Reshaping a nanobody against a HEPN domain protein

The starting design is a 126-residue nanobody that sits against a mostly helical surface of its target, the pEK499-p136 HEPN domain-containing protein from Betaproteobacteria. All structures here are modeled, so every effect on binding is a prediction rather than a measurement.

Target sequence: MKRPAQRGLPDQPGAFARQFVLDRLAGFEKDMGICLTPAPSKTRAGPTHAYFPALAACCGTLEYLSALYRGRINGVGWPDVARWAVRYLPQPDYGEDAVRVLVDAFRNAVAHRGIATGVWVDRNPGPDHGRRLTWKVLADSRRPSVRIVSEEGKLQSDPPWPCAYTHRVHIHLKSMSVDIREGAVQYAEDLLRETQLSDRFYGCMRQLYPQ

Starting nanobody: QVQLVESGGGPVEAGGSLRLSCAASGRTDSIIAMAWFRQAPGKEREFLSVLYFAVGFISIADSVKGRFTMSRDPAKITVYLQMNGLKPEDTAVYYCAARTKYPPLKYGNPGAYDDWGQGTQVTVSS

Predicted complex (target, then binder):
């Protein structure tokens, strides 16, 4: 079978795919640097950061890489991110539970724009059903980068009424940024060497840049 | 491309402290991360710490965690390794390294770094 004369592919498809990912990774790194550069605060004793834009950049990048990895841009869910994370992120740090909470709860946090924290009620069937999660997002280098901790309490100063939580999601943005960067570099190298990954990448490219 | 100059090594008694410095010059805008390694006679280079400049990520190797800390000068491309509670087994040549590219290697691997300093000797006496 003769493929159409590479009409839908560049001359070196693996090398182009590798460089495409590295270029987007460079953009992600720049965005994170901006968000996590300490700034003086007139109302706080220490520096301040753009914590939720940084988390949004992390989650968006993971979803994008997972879409490229599966070969389809639309409809990325937490299982797609989990499959990418199994191969490219530290385990068990980015296990299915951590990934599911990031993906599902992240959308809820974005929908409440302007709220620094809130409580997300886990409606997934099973042993975790009904847990009430709140965020603790830090611009630091601790590991594991994403950690769900059993911690009962109430949010009292931010909400209009006391709001109970049973768990806290700790996010360590500096280490999460490096985890994503290192994983994406390995994914980019695999695009160079693995035809199946490259083929799926070009499945996404045809959706993003229709011919 | 990037030149790295270490300083601050020398002899020290067990339990003492030293502060190593590494000043970068040349194409310093290309530096992604800087790291400290050490090499004892007859051994391979051992990762000690890394700092990524864009986000300020710092990692310290478990073998020296609690005793060694890494920091940077906010005004220059200079990193420091503060070494406390020094032991005779810390005797080694200490190297500064810079990562300016993305090879498919983790930051604890010496191969991830493309520019290296000359090294500075640290000798810890009993």
């Amino acid at each position: 079978m003769k493929r159409p004369a590479q009409r839908g592919l560049p001359d070196q498809p693996g090398a182009f795919a590798r460089q495409f990912v590295l270029d987007r990774l460079a953009g992600f790194e720049k965005d994170m640097g901006i968000c996590l550069t300490p700034a003086p605060s007139k109302t706080r004793a220490g520096p301040t950061h753009a914590y939720f834009p940084a988390l949004a950049a992390c989650c968006g990048t993971l979803e994008y890489l997972s879409a490229l990895y599966r070969g389809r841009i639309n409809g990325v869910g937490w299982p797609d991110v989990a499959r990418w994370a199994v191969r490219y992120l530290p385990q068990p740090d980015y296990g299915e539970d951590a990934v599911r909470v990031l993906v599902d709860a992240f959308r809820n946090a974005v929908a409440h724009r302007g709220i620094a924290t809130g409580v997300w009620v886990d409606r997934n069937p099973g042993p975790d059903h009904g847990r009430r999660l709140t965020w603790k997002v830090l611009a630091d280098s601790r590991r594991p980068s994403v950690r769900i901790v059993s911690e009962e309490g109430k949010l009292q100063s931010d909400p209009p009424w006391p709001c109970a939580y049973t768990h806290r999601v700790h996010i360590h943005l500096k280490s999460m940024s490096v985890d994503i960067r290192e994983g994406a570099v390995q994914y980019a190298e695999d695009l160079l060497r693995e035809t199946q990954l490259s083929d799926r990448f070009y499945g996404c490219m045809r959706q993003l840049y229709p011919q | 491309q990037v030149q790295l100059v270490e300083s601050g090594g020398g002899p020290v008694e067990a339990g003492g402290s030293l502060r190593l410095s590494c000043a970068a010059s040349g194409r310093t805008d290309s530096i992604i991360a800087m790291a400290w390694f050490r090499q004892a006679p007859g051994k391979e280079r051992e990762f000690l710490s890394v700092l990524y400049f864009a986000v300020g990520f710092i990692s310290i190797a478990d073998s020296v965690k609690g005793r060694f800390t890494m920091s940077r000068d906010p005004a220059k491309i200079t990193v420091y390794l503060q070494m406390n509670g020094l032991k005779p087994e810390d005797t080694a040549v200490y190297y500064c390294a810079a990562r300016t590219k993305y090879p498919p290697l983790k930051y604890g691997n010496p191969g991830a770094y493309d520019d290296w300093g000359q090294g500075t000797q640290v000798t810890v006496s009993s």

Numbering is sequential along each chain, with no antibody scheme. From the nanobody's CDR2 loop, Tyr52 lies against target Val178 and Arg181, Val55 meets Met32 and Leu36, and Phe57 settles between a target loop and helix. From CDR3, Arg99 pairs with target Glu182, while Tyr102, Pro104 and Tyr107 line up along the same helix. Each design is compared with the parent sequence, the best one so far.

The first design puts proline in place of Phe57 and is a poorer predicted binder. The phenylalanine touches target Ser141, Arg143, Lys174, Ser175 and Val178, whereas the proline version has no reliable placement. Proline probably cannot span that space, and it also restricts the backbone.

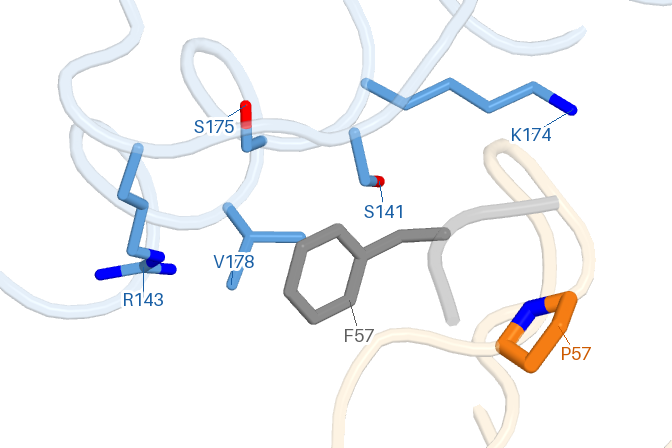
Proline in place of Phe57 near target Ser141, Arg143 and Val178, with the old side chain gray, the new one orange and target residues blue. Dashes in these pictures mark polar contacts in a single prediction; the text counts only contacts that most of the models share.

With serine in place of Tyr102, the design comes out far ahead in the prediction. Tyrosine hydrogen bonds to target Glu29 and leans on Arg181 and Val185. Serine gives up Glu29, keeps Val185 and hydrogen bonds to Arg181. Elsewhere, nanobody Ile32 gains contact with target Arg181, and nanobody Val55 with target Lys174 and Ser177, suggesting that the smaller side chain lets the surfaces settle closer. This becomes the parent sequence.

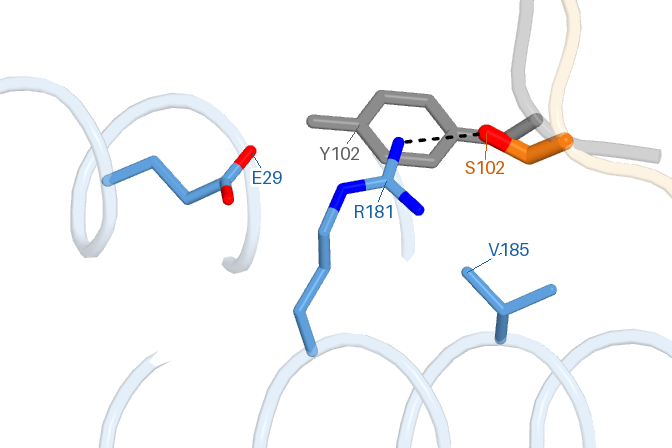
Serine in place of Tyr102, with target Glu29, Arg181 and Val185.

Next come leucine in place of both Ala54 and Arg99, serine in place of Thr100 and arginine in place of Pro103. Together they make a better predicted binder. Leu54 rests against target Glu29, which alanine only grazes. Leu99 loses the salt bridge to target Glu182 but removes a positive charge near target Arg181, possibly easing repulsion. Position 100 still has no lasting contact, position 103 still brushes target Val185, and nanobody Val55 loses its newly gained contacts. No single substitution can take the credit, and all four carry forward.

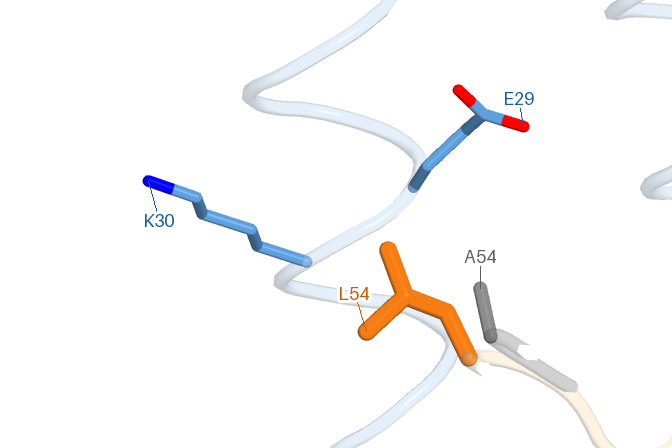
Leucine in place of Ala54, with target Glu29 and Lys30.

A design with threonine in place of Ile32, leucine in place of Lys101, glycine in place of Arg103 and lysine in place of Gly111 comes out far behind in the prediction. In the parent sequence, the first two skim target Arg181, the third skims Val185 and the fourth has no consistent partner. Such light contacts do not explain why the new design cannot be placed with confidence.

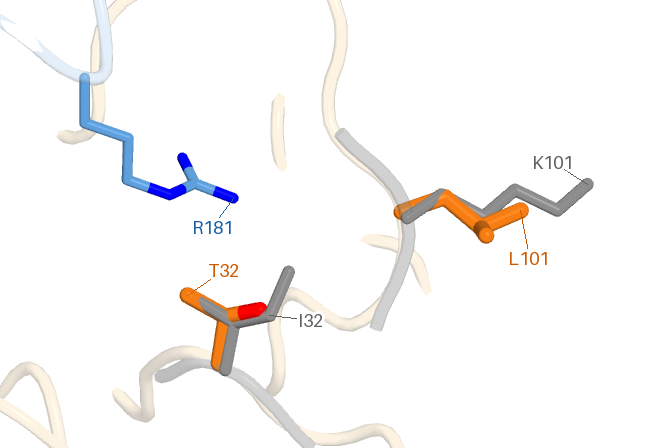
Leucine in place of Lys101 and threonine in place of Ile32, with target Arg181.

Tyrosine in place of Val55 gives a much poorer predicted binder. Valine fits against the hydrophobic target residues Met32 and Leu36, and with tyrosine the binding arrangement becomes uncertain. The ring may be too large for this patch.

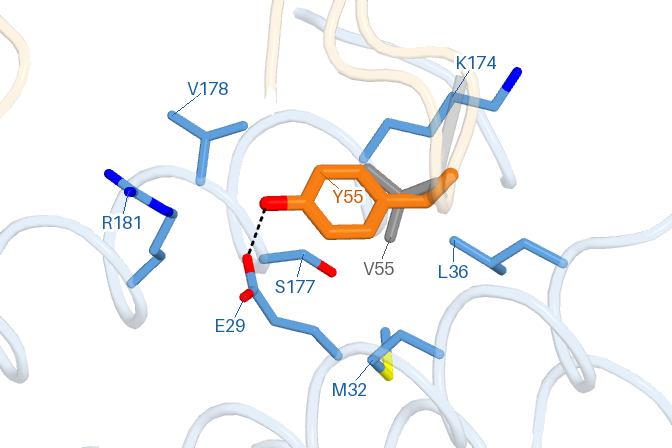
Tyrosine in place of Val55, with target residues including Met32, Leu36 and Lys174.

Another design combines arginine in place of both Leu54 and Leu99, aspartate in place of Val55 and tryptophan in place of Ser102. It falls far behind in the prediction, with no dependable pose. A charge beside target Met32 and Leu36 could be costly, as could renewed bulk beside Val185, but the effects cannot be separated.

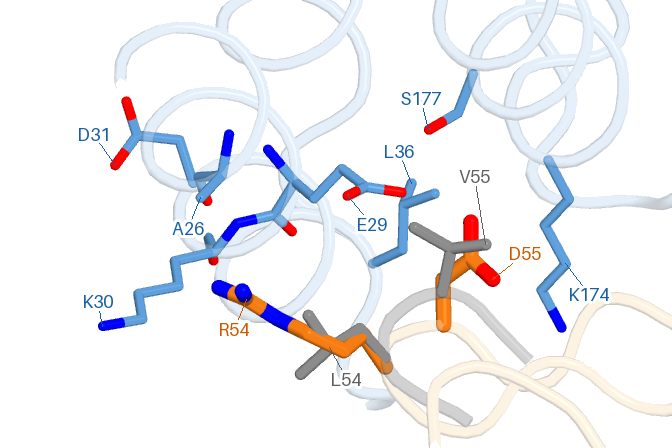
Aspartate in place of Val55 and arginine in place of Leu54, overlaid on the parent sequence's pose near target Glu29, Lys30 and Leu36.

With leucine in place of Phe53, the nanobody is a poorer predicted binder. Neither CDR2 side chain holds a contact with the target. Nanobody Pro104 gains contact with target Val185, and the backbone of nanobody Leu105 hydrogen bonds to target Glu182, so the contacts leave the decline unexplained. Phenylalanine may help shape its own loop.

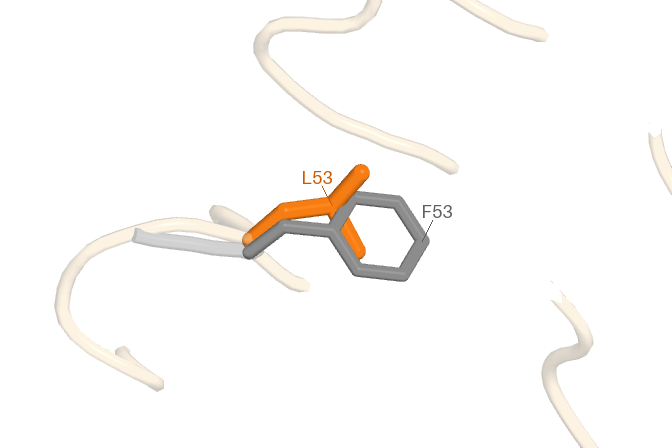
Leucine in place of Phe53, with no target residue close enough to draw.

Asparagine in place of Tyr107 leaves the design far behind in the prediction. The CDR3 tyrosine covers target Val178, and without it no convincing complex emerges. A short polar amide is probably an inadequate cover for this hydrophobic spot.

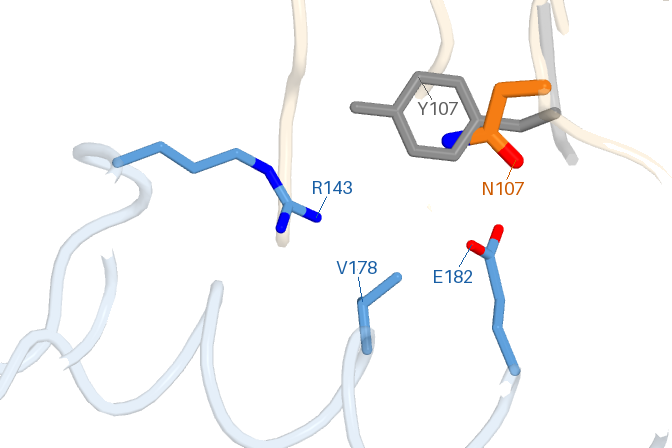
Asparagine in place of Tyr107, overlaid on the parent sequence's pose near target Arg143, Val178 and Glu182.

Putting tryptophan in place of Phe57 makes a much poorer predicted binder. The larger ring keeps most of the old contacts and adds a hydrogen bond to target Ser175, but loses Arg143. The extra contacts from nanobody Pro104 and Leu105 also reappear. Fit at this site seems to matter more than added hydrogen bonds.

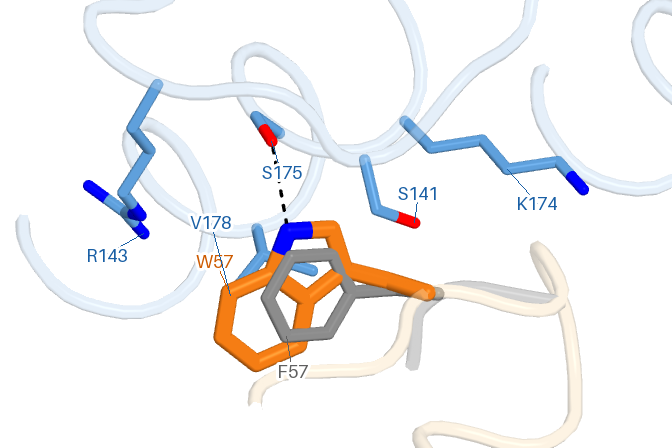
Tryptophan in place of Phe57, with target Ser141, Arg143, Lys174, Ser175 and Val178.

The design with aspartate in place of Gly108 comes out ahead in the prediction. Neither residue steadily touches the target, so contacts offer no explanation. Aspartate might restrain CDR3 or suit the positive charges on this target face. It joins the parent sequence.

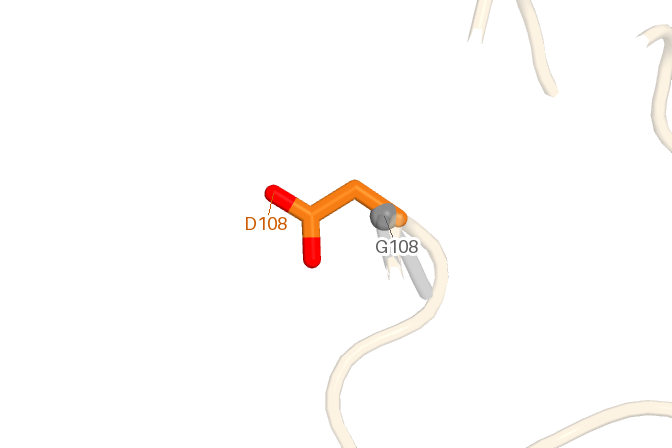
Aspartate in place of Gly108, with no target residue close enough to draw.

Arginine in place of Lys106 yields a far poorer predicted binder. In the parent sequence, this CDR3 lysine forms a salt bridge with target Glu182. Arginine keeps the charge, yet the nanobody loses its well-defined placement, perhaps because the broad guanidinium group cannot fit where lysine's compact tip does.

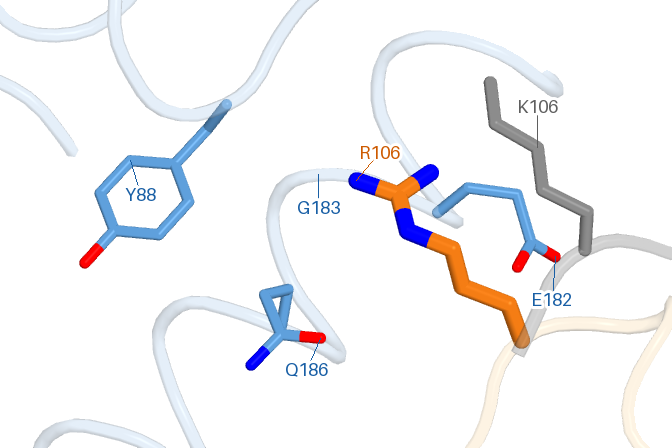
Arginine in place of Lys106, with target Tyr88, Glu182 and Gln186.

Proline in place of Tyr52, leucine in place of both Gly56 and Phe57, and aspartate in place of Pro104 together put the design far behind in the prediction. Its pose is unresolved. Two rings that meet target Val178 disappear, and an acid replaces the proline lying against target Gln186 and Glu189. Lost packing and charge repulsion are both plausible causes.

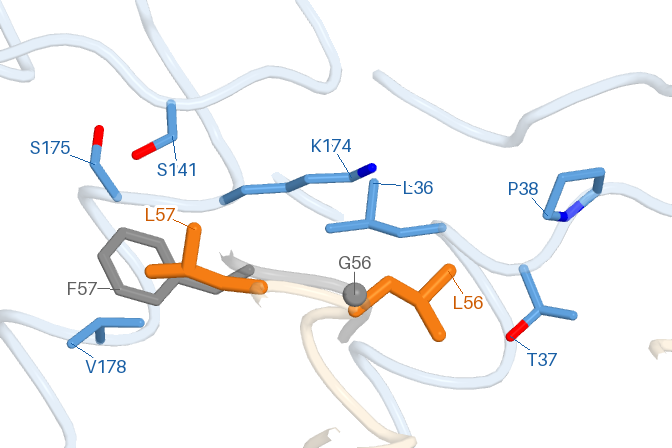
Leucine in place of both Phe57 and Gly56, with target residues including Leu36, Ser141, Lys174 and Val178.

On its own, leucine in place of Tyr52 makes a much poorer predicted binder. Tyrosine lies across target Val178 and Arg181, while the leucine design finds no trustworthy position. Hydrophobicity alone appears insufficient, and the ring's reach and flat face may matter.

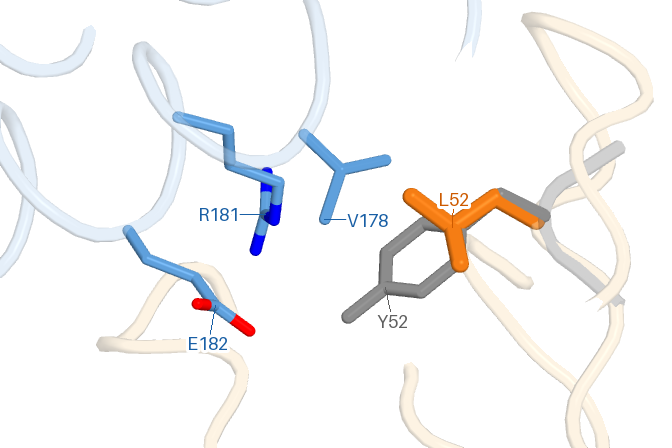
Leucine in place of Tyr52, overlaid on the parent sequence's pose near target Val178, Arg181 and Glu182.

With tyrosine in place of Phe57, the design comes out far behind in the prediction. It keeps all of phenylalanine's partners and adds a hydrogen bond to target Arg143, so the contacts do not account for the drop. One possibility is that stripping water from the hydroxyl costs more than the bond returns.

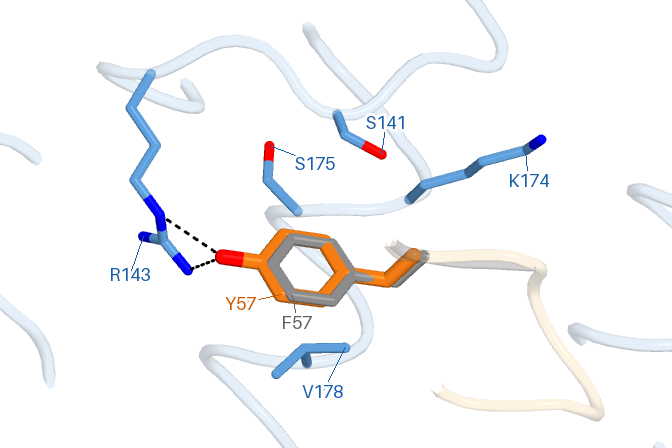
Tyrosine in place of Phe57, with target Ser141, Arg143, Lys174, Ser175 and Val178.

Aspartate in place of Gly56 produces a much poorer predicted binder. Glycine lightly touches target Ser141 and Lys174. Although aspartate could in principle pair with that lysine, no clear binding arrangement results. This part of CDR2 may need glycine's small size or backbone freedom.

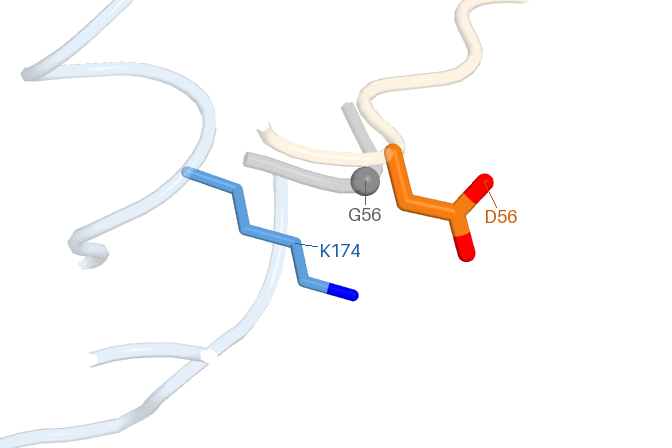
Aspartate in place of Gly56, with target Lys174.

A design carrying aspartate in place of both Leu54 and Tyr107, tryptophan in place of Gly56 and phenylalanine in place of Ser102 lands far behind in the prediction. It cannot be reliably positioned. The substitutions put an acid near target Glu29, take a ring off Val178, add bulk near Lys174 and remove the hydroxyl that can bond to Arg181. Any of these could contribute.

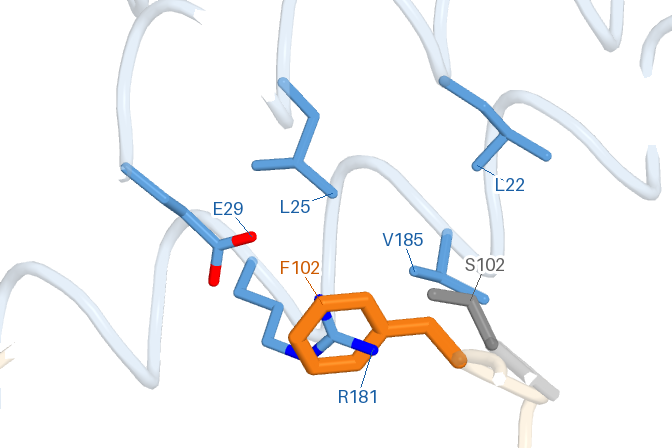
Phenylalanine in place of Ser102, overlaid on the parent sequence's pose near target Glu29, Arg181 and Val185.

The best design overall carries Leu54, Leu99, Ser100, Ser102, Arg103 and Asp108. It is a far better predicted binder than the starting nanobody, and its interface is modeled with confidence.

Final sequence: QVQLVESGGGPVEAGGSLRLSCAASGRTDSIIAMAWFRQAPGKEREFLSVLYFLVGFISIADSVKGRFTMSRDPAKITVYLQMNGLKPEDTAVYYCAALSKSRPLKYDNPGAYDDWGQGTQVTVSS

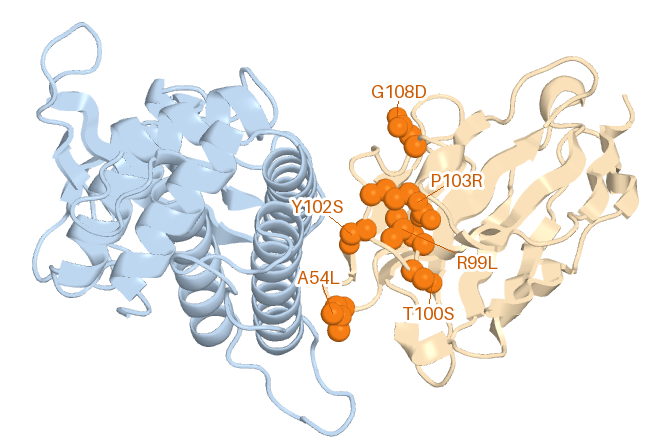
The whole final complex, with the target pale blue, the nanobody pale orange and side chains that differ from the start as orange spheres.

Against this target, the predictions favor aromatic rings around Val178, supplied by nanobody Tyr52, Phe57 and Tyr107, with phenylalanine preferred even over other aromatics at 57. They favor a compact hydrophobic residue at 55 against target Met32, glycine at 56, and lysine at 106 paired with target Glu182. At 102, the preference is for a small polar side chain that can hydrogen bond to target Arg181. Completing the interface, nanobody Ile32 meets target Arg181, Leu54 meets target Glu29 and Lys30, Pro104 meets target Gln186 and Glu189, and the Ile58 backbone hydrogen bonds to target Ser141.

The predictions disfavor removing those rings, enlarging positions 55 to 57, or assuming that a similar side chain will serve equally well. An added hydrogen bond does not guarantee a better predicted binder, and positions without steady target contact, such as 53 and 108, still deserve care.